The target is an ANTAR domain-containing protein from Hyphomicrobiales.

Target sequence: MPRKNNGADSTLRTREWRKRLRAVKRPETDAVDTALAVAVALYAHTAEVKQSERDRTRVTALEKMAVRYLVSRGSSVVEAERMVRRRVRRTDVESLIPLVNGSGSTSSR

Starting minibinder sequence: SPGEAFDRLIRELEREEQSDSPEVRRLARPFRGAAEALARVAESEEEAREVAGALRDIFERLVEELQ

Computed backbone of the complex, before any changes:
Amino acid sequence: MPRKNNGADSTLRTREWRKRLRAVKRPETDAVDTALAVAVALYAHTAEVKQSERDRTRVTALEKMAVRYLVSRGSSVVEAERMVRRRVRRTDVESLIPLVNGSGSTSSR
Amino acid sequence: SPGEAFDRLIRELEREEQSDSPEVRRLARPFRGAAEALARVAESEEEAREVAGALRDIFERLVEELQ
């Protein structure tokens, strides 16, 4: 009976994985905290862990442009820098990696 | 012009917005919005090329992880 558990395990794992993705994409967070914002934060974290000069430069350029965009929409420079840094340089990004990979327990959040 | 680097990225993301995968479509949409917004404030071709390259790298990595 090697196939009977495959479907049940896959369905359960997919449902749990989707719950974790939805938790990462909080609905009450502004547009910067969308799936894009999480992805940028993970990219920035990986750039630091691997000490990739190229990726660090790209993240810095991305941050500068994001600040410039927010200023063009009426934010002060200081507020825009704080908002962008909070989203790109998240301190909680390492806790998100196990949620995406599904390796952690789901019994407690 | 700075818009050329982002135009290429935007066309690629438009293609991904037509993916059969709802999660890839959902992901591609905010990346396209970000590319369009940032293109409006890019100040040099080199800066635009670096940021568009970063967005492409990030998007491709996420798509691989979803599949």
């Amino acid at each position: 009976m090697p196939r009977k558990n495959n479907g049940a395990d896959s369905t359960l794992r997919t449902r749990e994985w989707r719950k974790r993705l939805r938790a990462v994409k909080r609905p009450e967070t502004d547009a910067v905290d969308t799936a894009l914002a999480v992805a940028v934060a993970l990219y920035a974290h990986t750039a630091e862990v691997k000490q990739s000069e190229r990726d660090r430069t790209r993240v810095t350029a991305l941050e500068k442009m994001a600040v410039r965009y927010l200023v063009s929409r009426g934010s002060s420079v200081v507020e825009a820098e704080r908002m962008v840094r909070r989203r790109v340089r998240r301190t909680d990004v390492e806790s998100l990696i196990p949620l995406v990979n599904g390796s952690g327990s789901t019994s407690s959040r | 012009s700075p818009g050329e680097a982002f135009d290429r990225l935007i066309r690629e993301l438009e293609r991904e917005e037509q993916s059969d995968s709802p999660e890839v479509r959902r992901l591609a949409r905010p990346f396209r919005g970000a590319a369009e917004a940032l293109a409006r404030v890019a100040e040099s071709e080199e800066e635009a090329r670096e940021v568009a390259g970063a967005l492409r790298d990030i998007f491709e990595r996420l798509v691989e992880e979803l599949q």

All structures and binding effects described here, however plausible, were computed rather than measured.

## Round 1: Glu47 and Asp57

The mutations p.Glu47Gln + p.Asp57Trp removed two acids from the binder. Glu47 had touched the target's Met65 and formed a salt bridge with its Arg68, while Asp57 had touched target Tyr43 and bridged to Arg54 and Arg58.

In silico, affinity fell sharply relative to the starting design, which remained the running best. The variant could not be placed reliably on the target. Lost charge pairing or tryptophan's bulk may have been responsible.

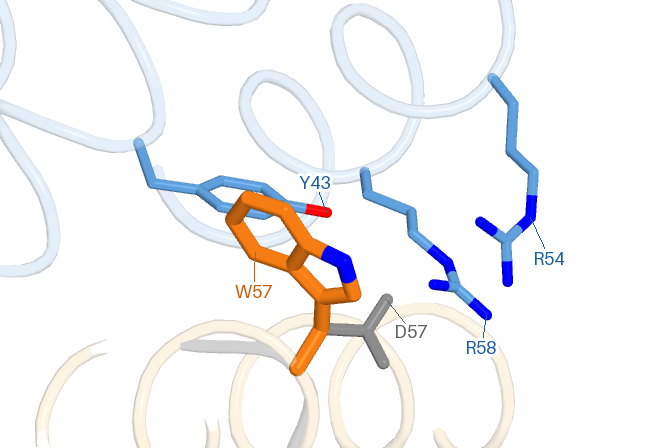
The p.Asp57Trp site, overlaid on the earlier pose, with the old side chain gray, the new one orange, and target Tyr43, Arg54 and Arg58 blue. Here and below, any dashes link polar atoms that lie close in one sampled model; only those that persist from model to model count as bonds in the text.

## Round 2: Ala54

In the binder's third helix, p.Ala54Glu replaced a methyl group resting against target Arg58. With it installed, the design was predicted to be a far inferior binder. No dependable binding arrangement emerged. An acid beside arginine looks attractive, but glutamate probably needed more room than the site offered.

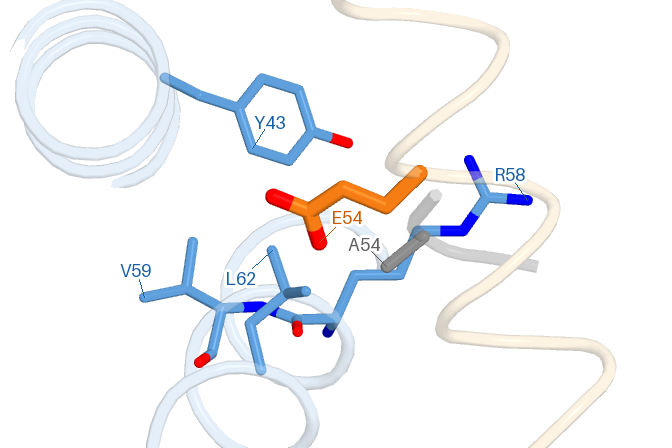
The p.Ala54Glu mutation beside target Tyr43, Arg58, Val59 and Leu62.

## Round 3: Ala34 and Val41

The pair p.Ala34Gly + p.Val41Leu altered the binder's second helix. Ala34 had grazed target Leu36, and Val41 had leaned on target Arg68 and Tyr69, with a backbone hydrogen bond to the arginine.

The modelled variant appeared to underperform the running best. Leu41 kept valine's contacts, but Gly34 had no stable partner. Binder Ala37 also lost target Tyr69, and binder Asp57 lost its bridge to target Arg54. Glycine's flexibility or leucine's extra length may have shifted the fit.

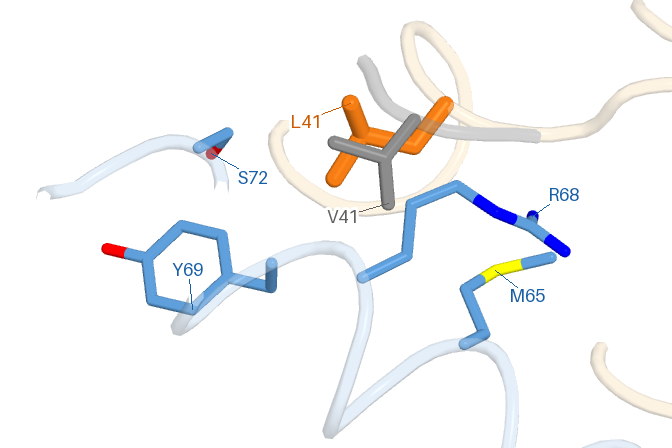
The p.Val41Leu mutation with target Met65, Arg68, Tyr69 and Ser72.

## Round 4: Phe6

In the binder's first helix, p.Phe6Leu removed an aromatic ring lying against target Met65. The change was predicted to help binding, and it was carried forward in the new running best. Leu6 only brushed Met65, so the contacts did not explain the gain. Perhaps the smaller hydrophobic side chain let the helices settle more comfortably.

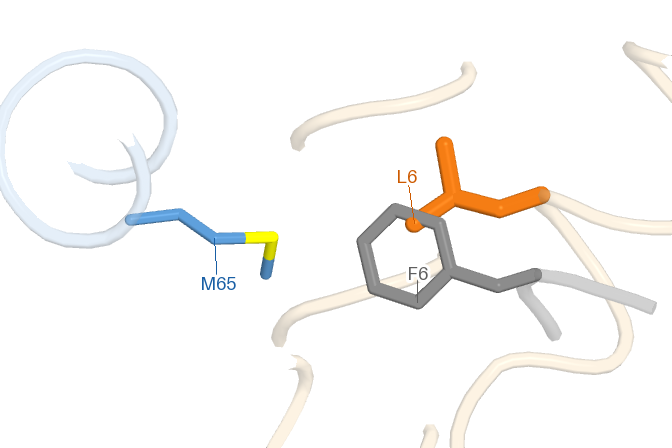
The p.Phe6Leu mutation next to target Met65.

## Round 5: Glu43

The mutation p.Glu43Tyr changed a binder loop residue that formed a salt bridge with target Arg68. Computed affinity declined relative to the running best.

The new tyrosine lay against target Met65, which binder Ala42 and Glu47 no longer touched, and the backbone hydrogen bond to Arg68 passed from binder Val41 to Ala42. The ring's packing apparently did not repay the lost charge pair and rearranged contacts.

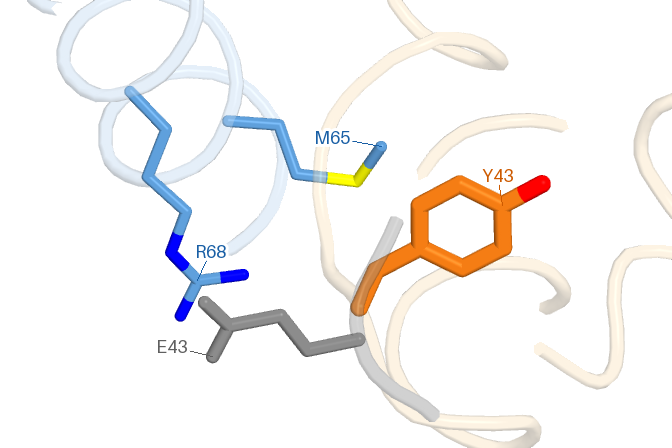
The p.Glu43Tyr mutation with target Met65 and Arg68.

## Round 6: Val51

With p.Val51Thr, a hydroxyl replaced one methyl of a binder valine nestled among target Ala61, Leu62 and Met65. The result was expected to be a weaker binder than the running best.

Thr51 hydrogen-bonded to the backbone of Ala61 and still touched the other two, while binder Ala42 lost Met65. A polar group gives up water when buried, and the new bond probably did not cover that cost.

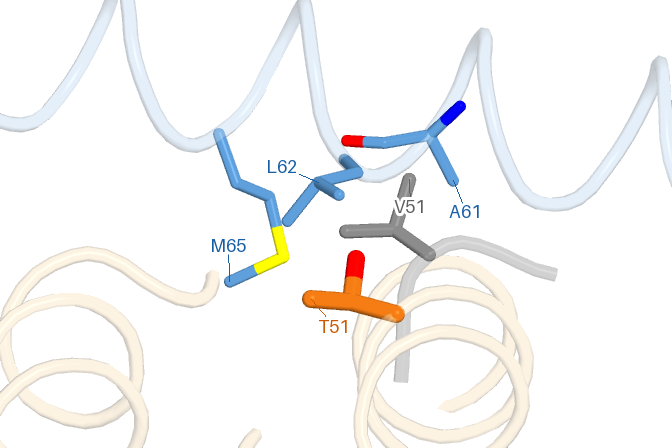
The p.Val51Thr mutation among target Ala61, Leu62 and Met65.

## Round 7: Ala42 and Ala54

The pair p.Ala42Val + p.Ala54Ile enlarged two binder alanines that touched target Met65 and Arg58, respectively. In the prediction, this variant appeared to fall far short of the running best.

Val42 kept Met65, and Ile54 reached target Tyr43, Val59 and Leu62 as well as Arg58. The added contacts may have reflected crowding, although neither mutation could be blamed alone.

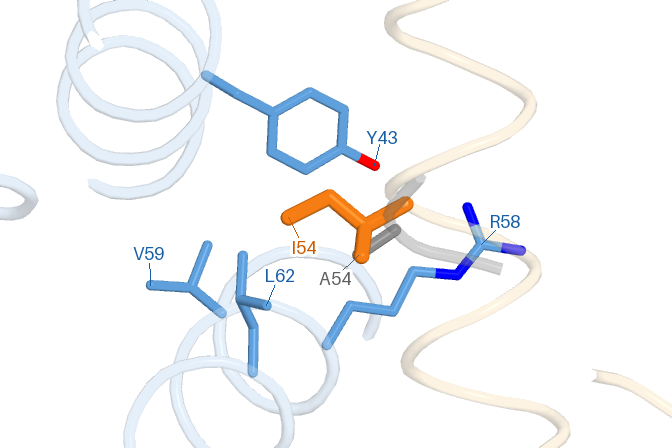
The p.Ala54Ile mutation with target Tyr43, Arg58, Val59 and Leu62.

## Round 8: Val51 and Glu65

Both p.Val51Ile + p.Glu65Pro fell in the binder's third helix. Val51 had contacted target Ala61, Leu62 and Met65, while Glu65 had skimmed target Val100, Asn101 and Ser103.

Together they severely hurt predicted binding, leaving no trustworthy model of the complex. Isoleucine may have overfilled its site, or proline may have disturbed the end of the helix.

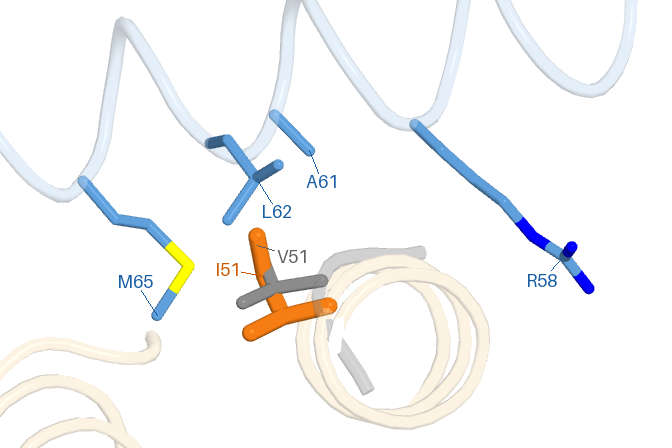
The p.Val51Ile mutation near target Arg58, Ala61, Leu62 and Met65.

## Round 9: Leu38 and Ala54

The combination p.Leu38Val + p.Ala54Asp shortened a binder leucine touching target Met65 and added charge to a position facing target Arg58. Modelled affinity dropped far below that of the running best.

The binder's placement became uncertain. Valine may have lacked leucine's reach, and aspartate may have fitted as poorly as glutamate, but the effects could not be separated.

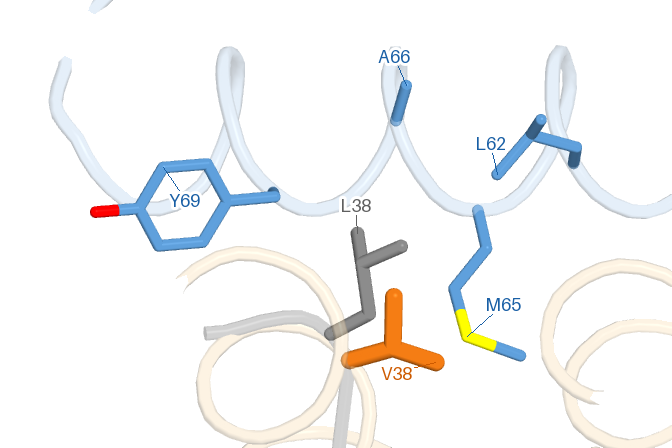
The p.Leu38Val site, overlaid on the earlier pose, with target Leu62, Met65, Ala66 and Tyr69.

## Round 10: Glu23 and Pro30

Next came p.Glu23Phe + p.Pro30Asn in the binder's second helix. Glu23 had no consistent target partner, and Pro30 rested on target Val32. With both installed, the design was predicted to be a poorer binder.

Phe23 picked up target Lys25, while Asn30 only grazed target Val32 and Asp33. Losing proline's nonpolar contact may have outweighed anything the phenylalanine added.

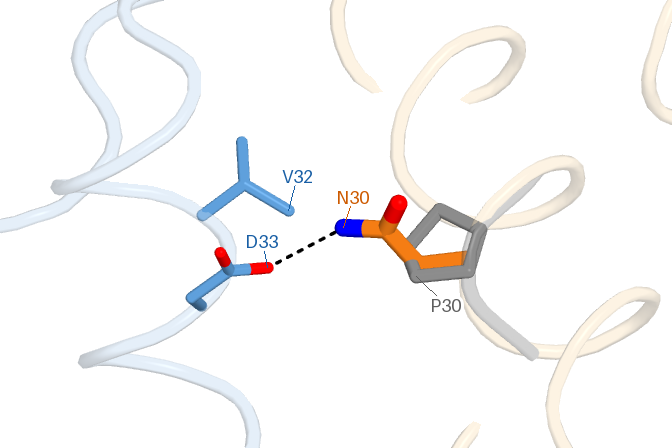
The p.Pro30Asn site with target Val32 and Asp33, the old binder overlaid on the new pose.

## Round 11: Ala54

The mutation p.Ala54Pro put a ring in place of the binder alanine facing target Arg58. The computed variant appeared to bind much less well than the running best.

Pro54 touched target Arg58 and Leu62, but binder Ala42 and Glu47 lost target Met65, and binder Glu50 lost Arg58. Proline cannot donate a helical backbone hydrogen bond, so a distorted helix could explain these scattered losses.

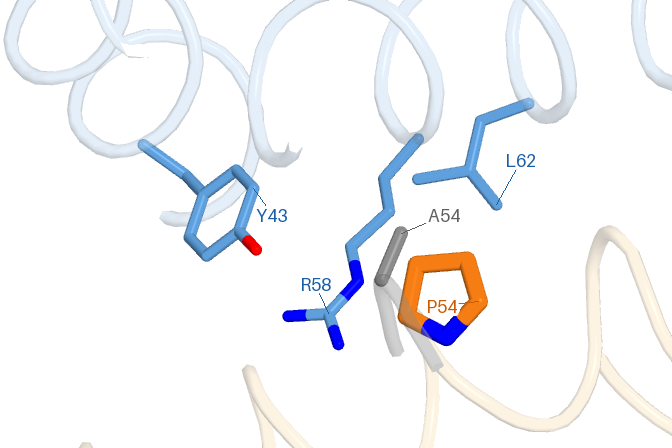
The p.Ala54Pro mutation beside target Tyr43, Arg58 and Leu62.

## Round 12: Val51

With p.Val51Trp, the largest side chain replaced the binder valine that met target Ala61, Leu62 and Met65. The change was predicted to hurt binding badly. No convincing bound structure resulted, plausibly because the indole ring could not fit between the two proteins' helices.

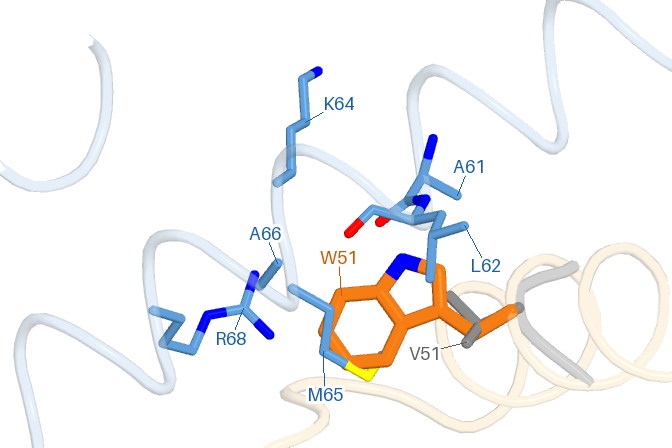
The p.Val51Trp site, overlaid on the earlier pose, with target residues including Ala61, Leu62 and Met65.

## Round 13: Ala37

The mutation p.Ala37Phe introduced an aromatic ring where the binder's second helix touched target Tyr69. In silico, affinity declined steeply relative to the running best.

Phe37 still met Tyr69, and binder Val41 even gained target Met65, so the contacts offered no clear explanation. Alanine may simply have allowed a closer approach.

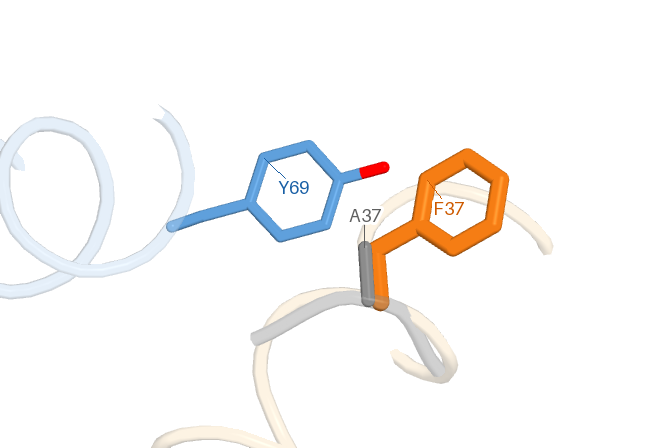
The p.Ala37Phe mutation next to target Tyr69.

## Round 14: Leu38

The swap p.Leu38Ile exchanged a binder leucine resting on target Met65 for its isomer. The variant was expected to be a much weaker binder than the running best.

Ile38 retained that contact, leaving the drop unexplained. Like the valine tried earlier, isoleucine branches next to the backbone, which may have suited this helical site poorly.

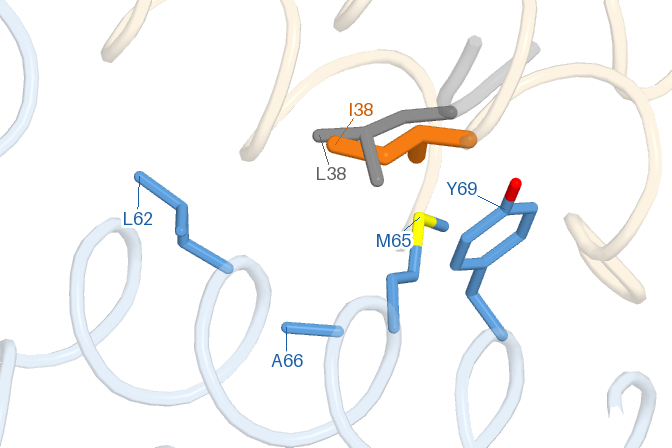
The p.Leu38Ile mutation with target Leu62, Met65, Ala66 and Tyr69.

## Round 15: Val51 and Ile58

The pair p.Val51Ile + p.Ile58Ala enlarged the binder side chain facing target Ala61, Leu62 and Met65, and trimmed the one covering target Ala39, Val40 and Tyr43. With both in place, the modelled binder appeared to trail the running best by a wide margin.

Its position on the target was unresolved. Alanine could have left a hydrophobic gap, though Ile51, also present in round 8, was a suspect too.

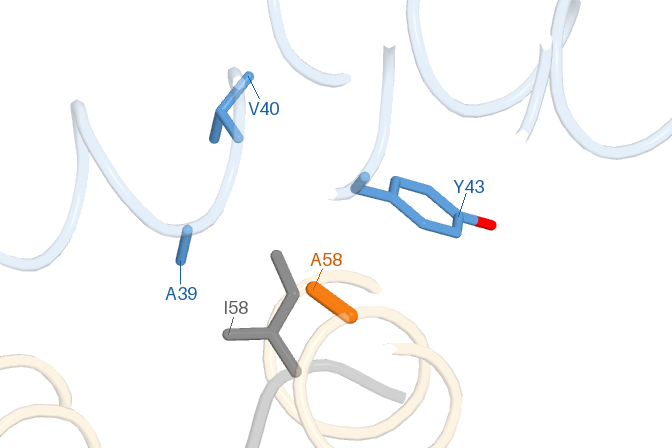
The p.Ile58Ala mutation opposite target Ala39, Val40 and Tyr43.

## Round 16: Glu50 and Glu65

The mutations p.Glu50Leu + p.Glu65Ala removed two acids from the binder's third helix. Glu50 had lain against target Thr57 and Arg58, and Glu65 had lightly touched target Val100, Asn101 and Ser103.

The change helped predicted binding, and both mutations joined the running best. Leu50 kept glutamate's partners and added target Ala61, while Ala65 made no lasting contact. Leucine may have extended the hydrophobic patch beside binder Val51, and alanine favors helices, but neither was tested alone.

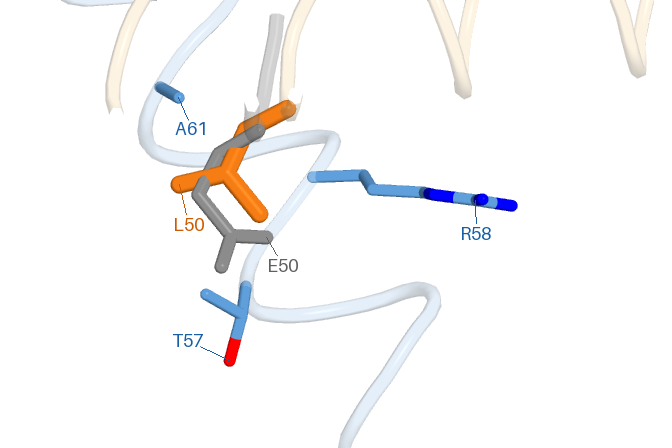
The p.Glu50Leu mutation with target Thr57, Arg58 and Ala61.

## The resulting design

The overall best carried p.Phe6Leu + p.Glu50Leu + p.Glu65Ala. It was predicted to bind far better than the starting design, with a confidently modelled interface in which binder Leu6 did rest against target Met65.

Final sequence: SPGEALDRLIRELEREEQSDSPEVRRLARPFRGAAEALARVAESEEEARLVAGALRDIFERLVEALQ

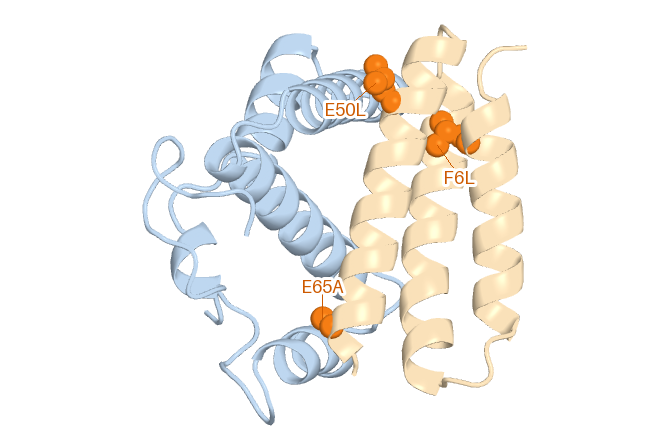
The final complex, with the target pale blue, the binder pale orange and the mutated side chains as orange spheres.

## What the predictions favor

The predictions favor closely fitted nonpolar side chains around target Met65, supplied by binder Leu6, Leu38, Ala42 and Val51, with Leu50 nearby on target Ala61. Binder Ala37 and Val41 cover target Tyr69, and binder Ile58 covers target Ala39, Val40 and Tyr43. They also favor keeping the acids that pair with arginines: binder Glu43 and Glu47 for target Arg68, and binder Asp57 for target Arg54 and Arg58. Of these acids, only Glu43 was changed alone.

On the binder, the predictions argue for keeping alanine at positions 37 and 54, and for avoiding polarity or great bulk at 51 and branching near the backbone at 38. Extra contacts often accompanied weaker predicted binding, so this surface seems to reward a close match in shape more than added size.